Ribosomal RNA small subunit methyltransferase G is a bacterial enzyme that methylates 16S ribosomal RNA. Here is the target sequence: MTASNLLLEVLERARTLGVLGPGPVSDHAAHAQWFVDALADLPAGCTVIDLGSGGGVPGLVIAEARPDLQVTLLDSMQRRTALLTEAIEFLGWESRVTAILGRAETIGRDPAHRGAFDAATARSFGPPAAVAECGAPLLRLGGRLVVSEPPDQPDRWPTDGIELFGLVAESGDFPSVKVLRQQTPCPDRFPRRDGVPAKRPLF

The starting design, an 85-residue minibinder, reads: MTDEEDIRSPEGKRVQREFRQYAVRKMHAALERNDIDAYDRIKAEAERAAREMAKTPAYRKALLSLLGRLLRVFKFILDNRRARA

The predicted pose of the binder on its target:
């Protein structure tokens, strides 16, 4: 499945405005398809949060491929969330896609959002330990964290590290992404204060 | 019910959603076939439609404001297409 021409125009705008990285937007969308594939078995009505969404990849690509999901686009930068909100309105997706301004750590401590999501996605969000610490608190038990995985890298998700947050690595062959499952509840002490997961990663 | 509350009602939201869907679909289709004259005509049609669909001045203001926001996005699309031409 490929991104629509209208979505590609929206992503091109994001790239022009500096909130999506370099390279053809079709490549960004193609990479995002691996996130879509990793979520293929999510039932209709499930909720997904895209951490550090930026220009809306993978979040907007997921939302287009799966119009039956509820998608939250999270970013800590006000300009990025304003642009995402404009994109959501332009695409007509307000009933099922929302942009939220905030830090993942703050949202993960908020009772309205903690444990509320069936899946969390992250691309270029931060080091593995920070992604795990920020993502796990948002997942319901049995939920999944789907993260971008660089090619030709050693395992970045040691079992004893991800277990700190209640996560286990899921076996599966999705090139370019890793899937972690929330097998036990994330301990209440996580996430640590804003900025600490990135500055002092626990693994 | 105030005018602002009516705009935010289910009916008000439906009218705005239908207008956006119509305007975006038609304007984007014209740009996909590189028909700038059609794009400009559709833009003018959308402005007239916003005035005709509005049951109150508040609805007219809401639809014209929405159109303005859509057109700001279309400006980037037009500029990007010209840069590629």
């Amino acid at each position: 499945m490929t991104a629509s021409n209208l979505l590609l125009e929206v992503l091109e705008r994001a790239r022009t405005l500096g909130v999506l990285g370099p390279g053809p937007v079709s490549d960004h969308a193609a990479h995002a398809q691996w996130f879509v594939d990793a979520l293929a078995d999510l039932p209709a009505g499930c909720t997904v949060i895209d951490l550090g969404s930026g220009g809306g990849v993978p979040g907007l690509v997921i939302a287009e491929a799966r119009p039956d999901l509820q998608v939250t686009l999270l970013d800590s930068m006000q300009r990025r969330t304003a642009l995402l909100t404009e994109a959501i309105e332009f695409l007509g997706w307000e009933s099922r896609v929302t942009a939220i301004l905030g830090r993942a750590e703050t949202i993960g401590r908020d009772p309205a959002h903690r444990g509320a999501f069936d899946a969390a996605t992250a691309r270029s969000f931060g080091p593995p330990a920070a992604v795990a610490e920020c993502g796990a608190p948002l997942l319901r038990l049995g939920g999944r964290l789907v993260v971008s995985e660089p090619p030709d890298q050693p395992d970045r998700w040691p079992t004893d590290g991800i277990e700190l947050f209640g996560l286990v690595a899921e076996s599966g062959d999705f090139p370019s992404v890793k899937v972690l499952r929330q097998q036990t509840p994330c301990p209440d002490r996580f996430p640590r204060r804003d900025g600490v997961p990135a500055k002092r990663p626990l693994f | 019910m105030t005018d602002e509350e009516d705009i935010r009602s289910p009916e008000g939201k439906r009218v705005q959603r239908e207008f956006r869907q119509y305007a975006v679909r038609k304007m984007h289709a014209a740009l996909e076939r590189n028909d700038i004259d059609a794009y400009d005509r559709i833009k003018a049609e959308a402005e007239r439609a916003a005035r005709e669909m509005a049951k109150t001045p508040a609805y007219r203001k809401a639809l014209l404001s929405l159109l303005g926001r859509l057109l700001r996005v279309f400006k980037f699309i037009l500029d990007n297409r010209r840069a590629r031409a």

The site lies mostly on two target helices, where hydrophobic L6 and F90 sit among charged E9, R13 and E89, with E94 on a neighbouring loop. The binder meets it with helices 2 and 4. All structures and changes in binding here are computed, not measured. Each candidate makes replacements in the best binder so far, called the template.

Is the Q21R variant predicted to bind the target more tightly than the template?

Result: No, predicted binding is far weaker. Binder Q21, on helix 2, has no lasting target contact, yet with arginine there the candidate finds no reliable placement. The contacts don't explain why.

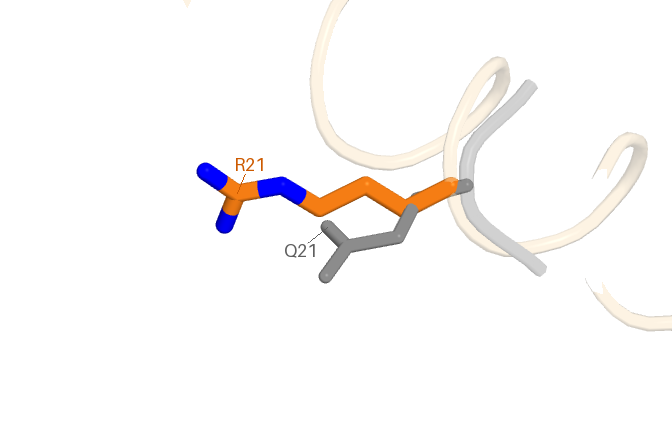
Q21R, with the old side chain gray and the new one orange; target residues, blue in close-ups, are too distant to appear here. Dashes in these pictures mark polar contacts in a single prediction; only those that persist from model to model count as bonds in the text.

Would you expect Y59F to destabilise the complex?

Result: Yes, it is likely much less stable. The replacement removes a hydroxyl from a helix 4 residue outside the interface, and the docking becomes uncertain. The hydroxyl may support the binder's own fold.

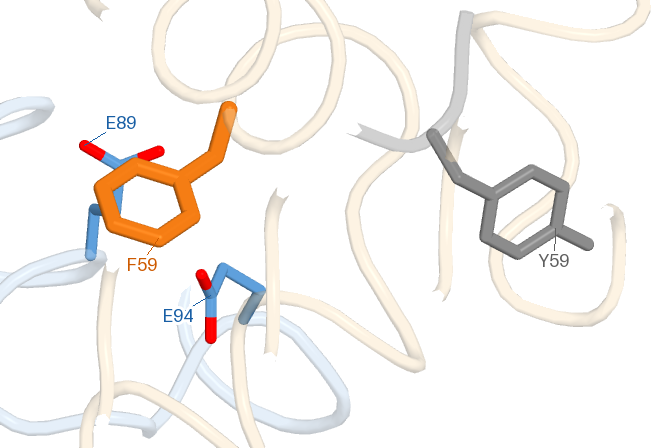
Y59F laid onto the template's pose, with target E89 and E94.

Is Y22M+S65G+K75Q likely to make the binder stickier?

Result: No, likely far less sticky. Binder Y22 on helix 2 and S65 and K75 on helix 4 have no regular target partners, and no clear binding mode emerges once they change. Glycine could loosen the helix, but its effect isn't isolated.

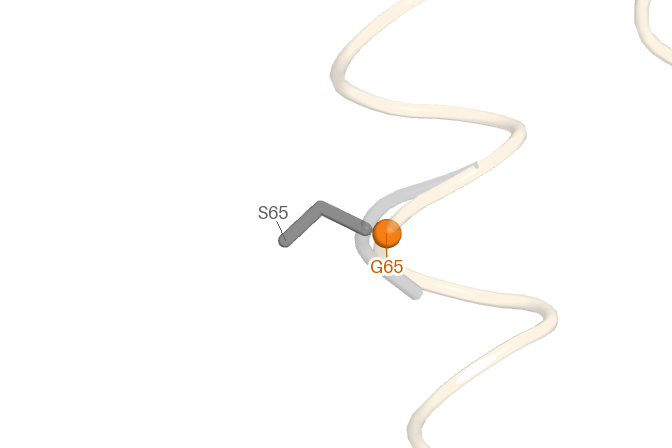
S65G on the template's pose, with no target residue near enough to draw.

Is R69E+F74M+R84P predicted to be the better binder?

Result: No, predicted far worse. On helix 4, binder R69 and R84 form salt bridges with target E89 and E9 respectively, while binder F74 rests against target F90. The candidate has no dependable pose. Charge reversal, a lost ring and a helix-breaking proline are all plausible causes.

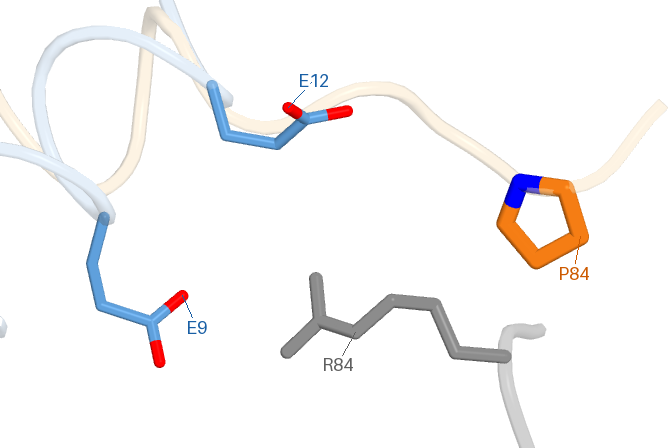
R84P overlaid on the template's pose, beside target E9 and E12.

Does R20M+E32Q+F74W tighten the modelled binding?

Result: No, modelled binding is much weaker. Binder R20, on helix 2, pairs with target E94 and hydrogen-bonds to the backbone of target E89, while binder E32 hydrogen-bonds to target N5. Methionine cannot supply arginine's polar links, and tryptophan may crowd target F90, though the new placement is too uncertain to tell.

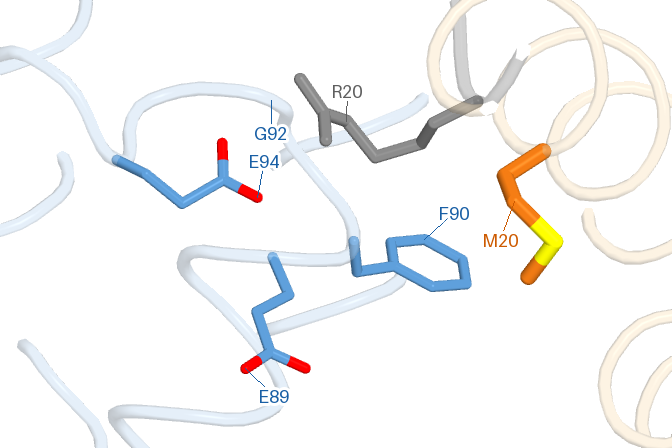
R20M with target E89, F90, G92 and E94.

Should we expect A62F to destabilise the complex?

Result: Yes, likely severely. Binder A62 sits on helix 4 without engaging the target, and the variant has no convincing docked position. A bulky ring might disturb the binder's internal packing.

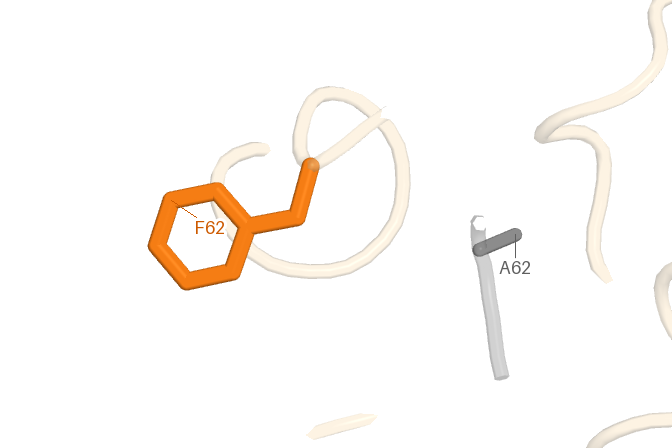
A62F on the template's pose, with no target residue in drawing range.

Is F74V likely to make the binder stickier toward the target?

Result: No, likely much less sticky. Binder F74 lies against target F90, and valine alone is enough to leave the pose unresolved. Being smaller and less suited to helices, it probably cannot fill the ring's place.

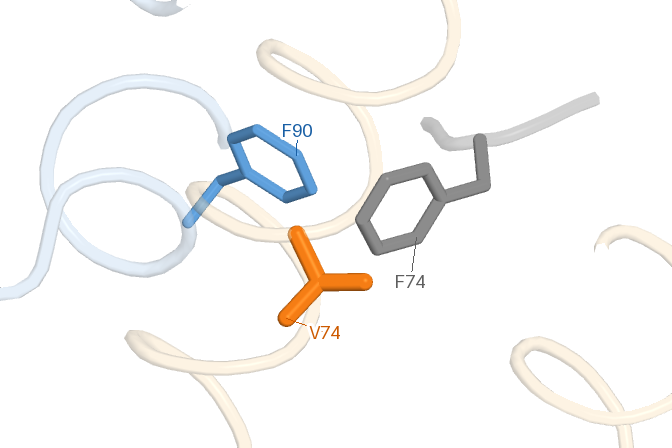
F74V superimposed on the template's pose, next to target F90.

Is V73F predicted to be the better binder here?

Result: Yes, predicted far better. Binder V73, on helix 4, touches target R13 and F90; phenylalanine keeps both and also reaches target V10, E86 and A87, apparently filling space between the target's helices. Binder M27 now meets target F90, and binder H28 hydrogen-bonds to that residue's backbone, although binder R20 loses its backbone bond to target E89. This candidate becomes the template.

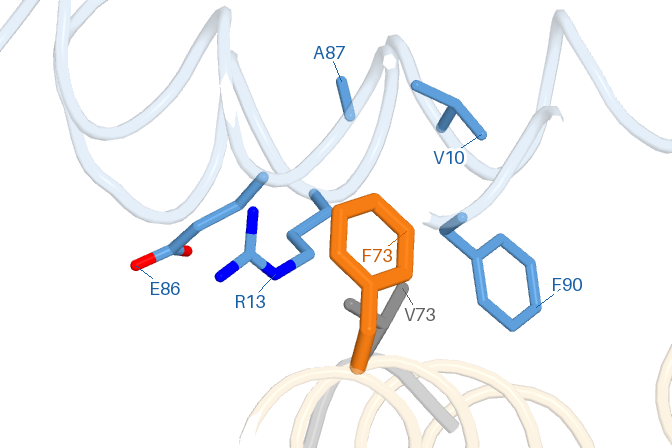
V73F among target V10, R13, E86, A87 and F90.

Is D6L+F73I+N80R computed to bind more tightly than the template?

Result: No, computed binding is far weaker, with no settled pose. Binder D6, on helix 1, is outside the interface, and binder N80 only grazes target E12. Losing the broad packing of binder F73 may matter, but the replacements can't be judged separately.

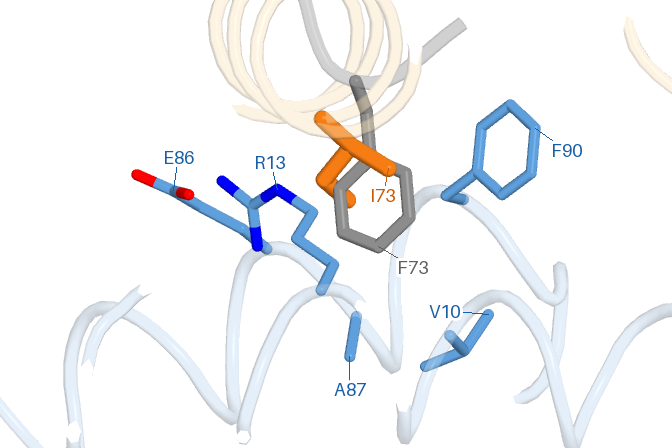
F73I on the template's pose, with target V10, R13, E86, A87 and F90.

Would you expect H28I+I77Y+R81N to destabilise the complex?

Result: Yes, it is likely greatly destabilised. In the template, binder H28 nestles against target L6, F90 and L91, binder I77 touches target E9 and F90, and binder R81 pairs with that same E9. The candidate cannot be placed reliably, perhaps because it reshapes this packing while giving up a salt bridge.

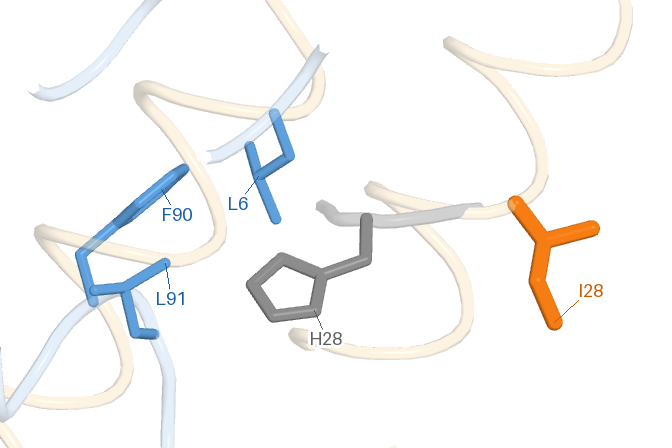
H28I laid over the template's pose, with target L6, F90 and L91.

Is V24Q+R69K+L70N likely to make a stickier binder?

Result: No, likely far less sticky. Binder V24 and L70 both cover target F90, and binder R69 pairs with target E89. No trustworthy arrangement emerges. Lysine keeps the charge, so polar amides beside the hydrophobic ring are the likelier, though unproven, problem.

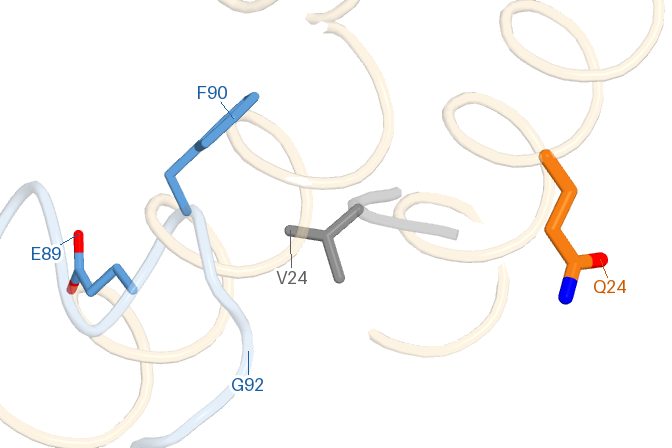
V24Q on the template's pose, near target E89, F90 and G92.

Is M27L+L70H+F73R predicted to be the better binder?

Result: No, predicted much worse. All three original side chains lean on target F90, and without them the docking is undefined. Histidine and arginine may be too polar to bury there, and arginine could also repel target R13.

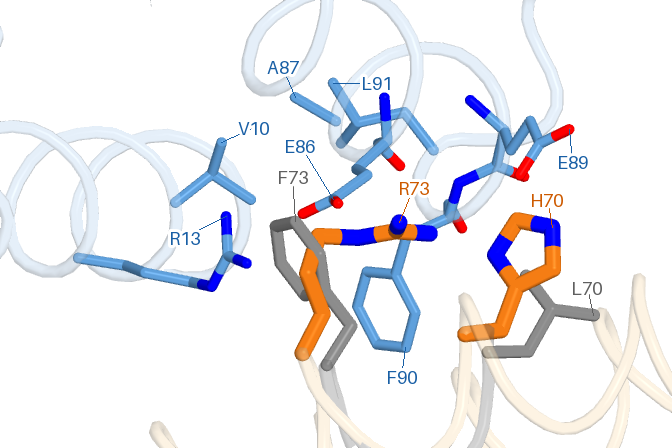
F73R and L70H on the template's pose, with target residues including R13, E86, E89 and F90.

Does H28V bind more tightly than the template in the prediction?

Result: No, predicted binding is far weaker. Valine keeps the contact with target L6 but loses histidine's packing against target F90 and L91, along with its backbone hydrogen bond. Binder V24 and L31 also come away from target F90, suggesting that histidine helps seat helix 2.

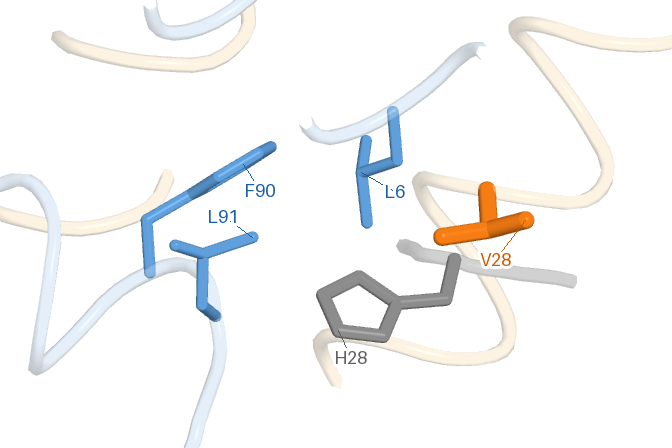
H28V with target L6, F90 and L91.

Would you expect D6L+K55P+F73V to destabilise the complex?

Result: No, the complex is likely stabilised. Back at valine, binder position 73 retains target R13, E86 and F90 but gives up target V10 and A87. Binder R69 gains packing against target E86, and binder F76 against target E12, while binder R72 moves near the like-charged target R13. Neither the new leucine on helix 1 nor the proline in a loop steadily touches the target. They might favor a useful binder shape, but the contacts don't settle the cause. All three replacements pass into the template.

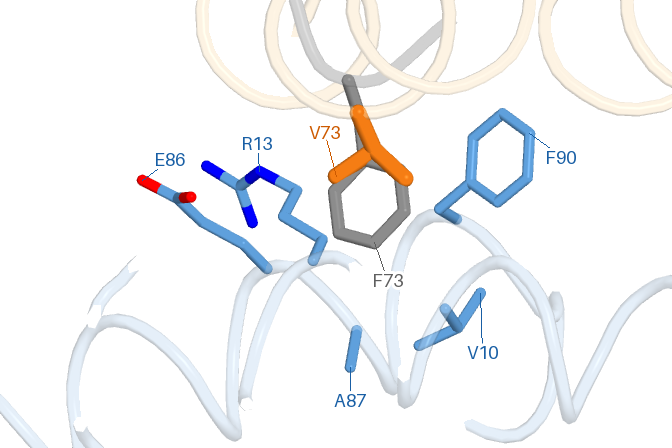
F73V with target V10, R13, E86, A87 and F90.

Is H28V+L31E+F76N likely to make the binder stickier?

Result: No, likely far less sticky, and the binder sits differently. Its E31 forms a salt bridge with target R13 in place of leucine's packing against target F90, a ring that binder V28 only brushes. Binder N76 loses phenylalanine's hold on target E12, R13 and T16. The new charge pair seems poor compensation for so much packing.

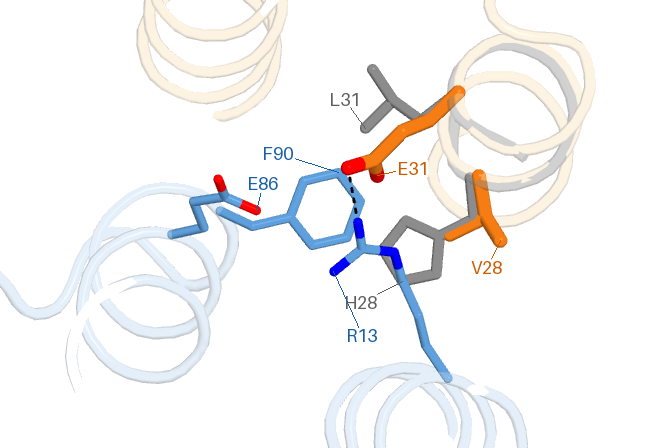
H28V and L31E, with the old binder laid onto the new pose beside target R13, E86 and F90.

Is H28Y+R72H+V73W predicted to be the better binder?

Result: No, predicted far worse. Tyrosine hydrogen-bonds to the backbone of target F90 and L91, and tryptophan extends to target V10, L83 and A87. However, binder position 72 loses its salt bridge with target E86, and binder V24, M27 and L31 all leave target F90. The larger rings may prop helix 2 away.

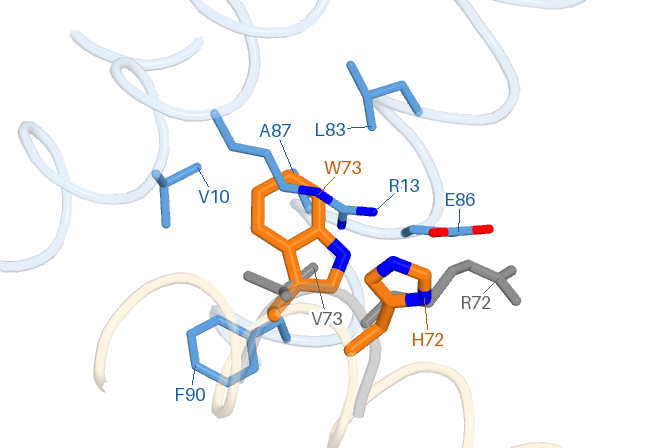
V73W and R72H with target V10, R13, L83, E86, A87 and F90.

Is M27I predicted to bind more tightly than the template?

Result: No, predicted binding is essentially unchanged. Isoleucine on helix 2 meets target F90 as methionine does, which may be enough, although binder V24 and H28 lose packing against that ring and binder V73 leaves target E86. The template keeps methionine.

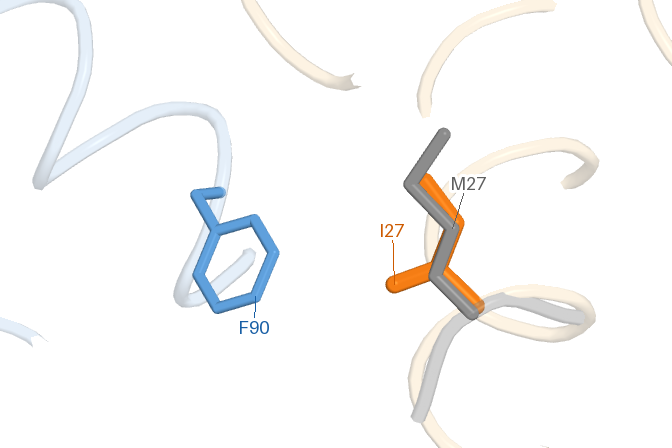
M27I beside target F90.

The best design is therefore the D6L+K55P+F73V candidate: MTDEELIRSPEGKRVQREFRQYAVRKMHAALERNDIDAYDRIKAEAERAAREMAPTPAYRKALLSLLGRLLRVFKFILDNRRARA

Because position 73 returns to valine, it differs from the start only by D6L+K55P. It is predicted to bind far better, with a well-defined interface, although neither replacement belongs to that interface and neither is tested alone.

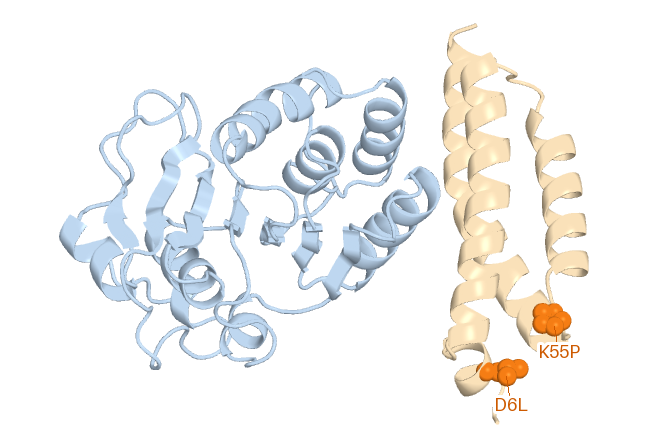
The final complex, target pale blue and binder pale orange, with side chains that differ from the start as orange spheres.

What does this target want? The predictions favor a hydrophobic cradle around target F90, built from binder V24, M27 and L31 on helix 2 and L70, V73, F74 and I77 on helix 4. They prefer histidine at binder position 28, where it both packs and hydrogen-bonds, and phenylalanine at 74, while 27 tolerates isoleucine. Position 73 suits a hydrophobic side chain: phenylalanine beats valine in the starting binder, yet valine serves well alongside D6L+K55P.

Around the rim, the favored design pairs binder R20, R69, R72 and R81 with target E94, E89, E86 and E9 respectively, and lays binder F76 across target E12, R13 and T16. The predictions disfavor valine at binder positions 28 or 74, as well as combinations that make the cradle more polar, crowd it with larger rings or remove its surrounding salt bridges. They also counsel care outside the interface, where Q21R, Y59F and A62F each sharply weaken predicted binding.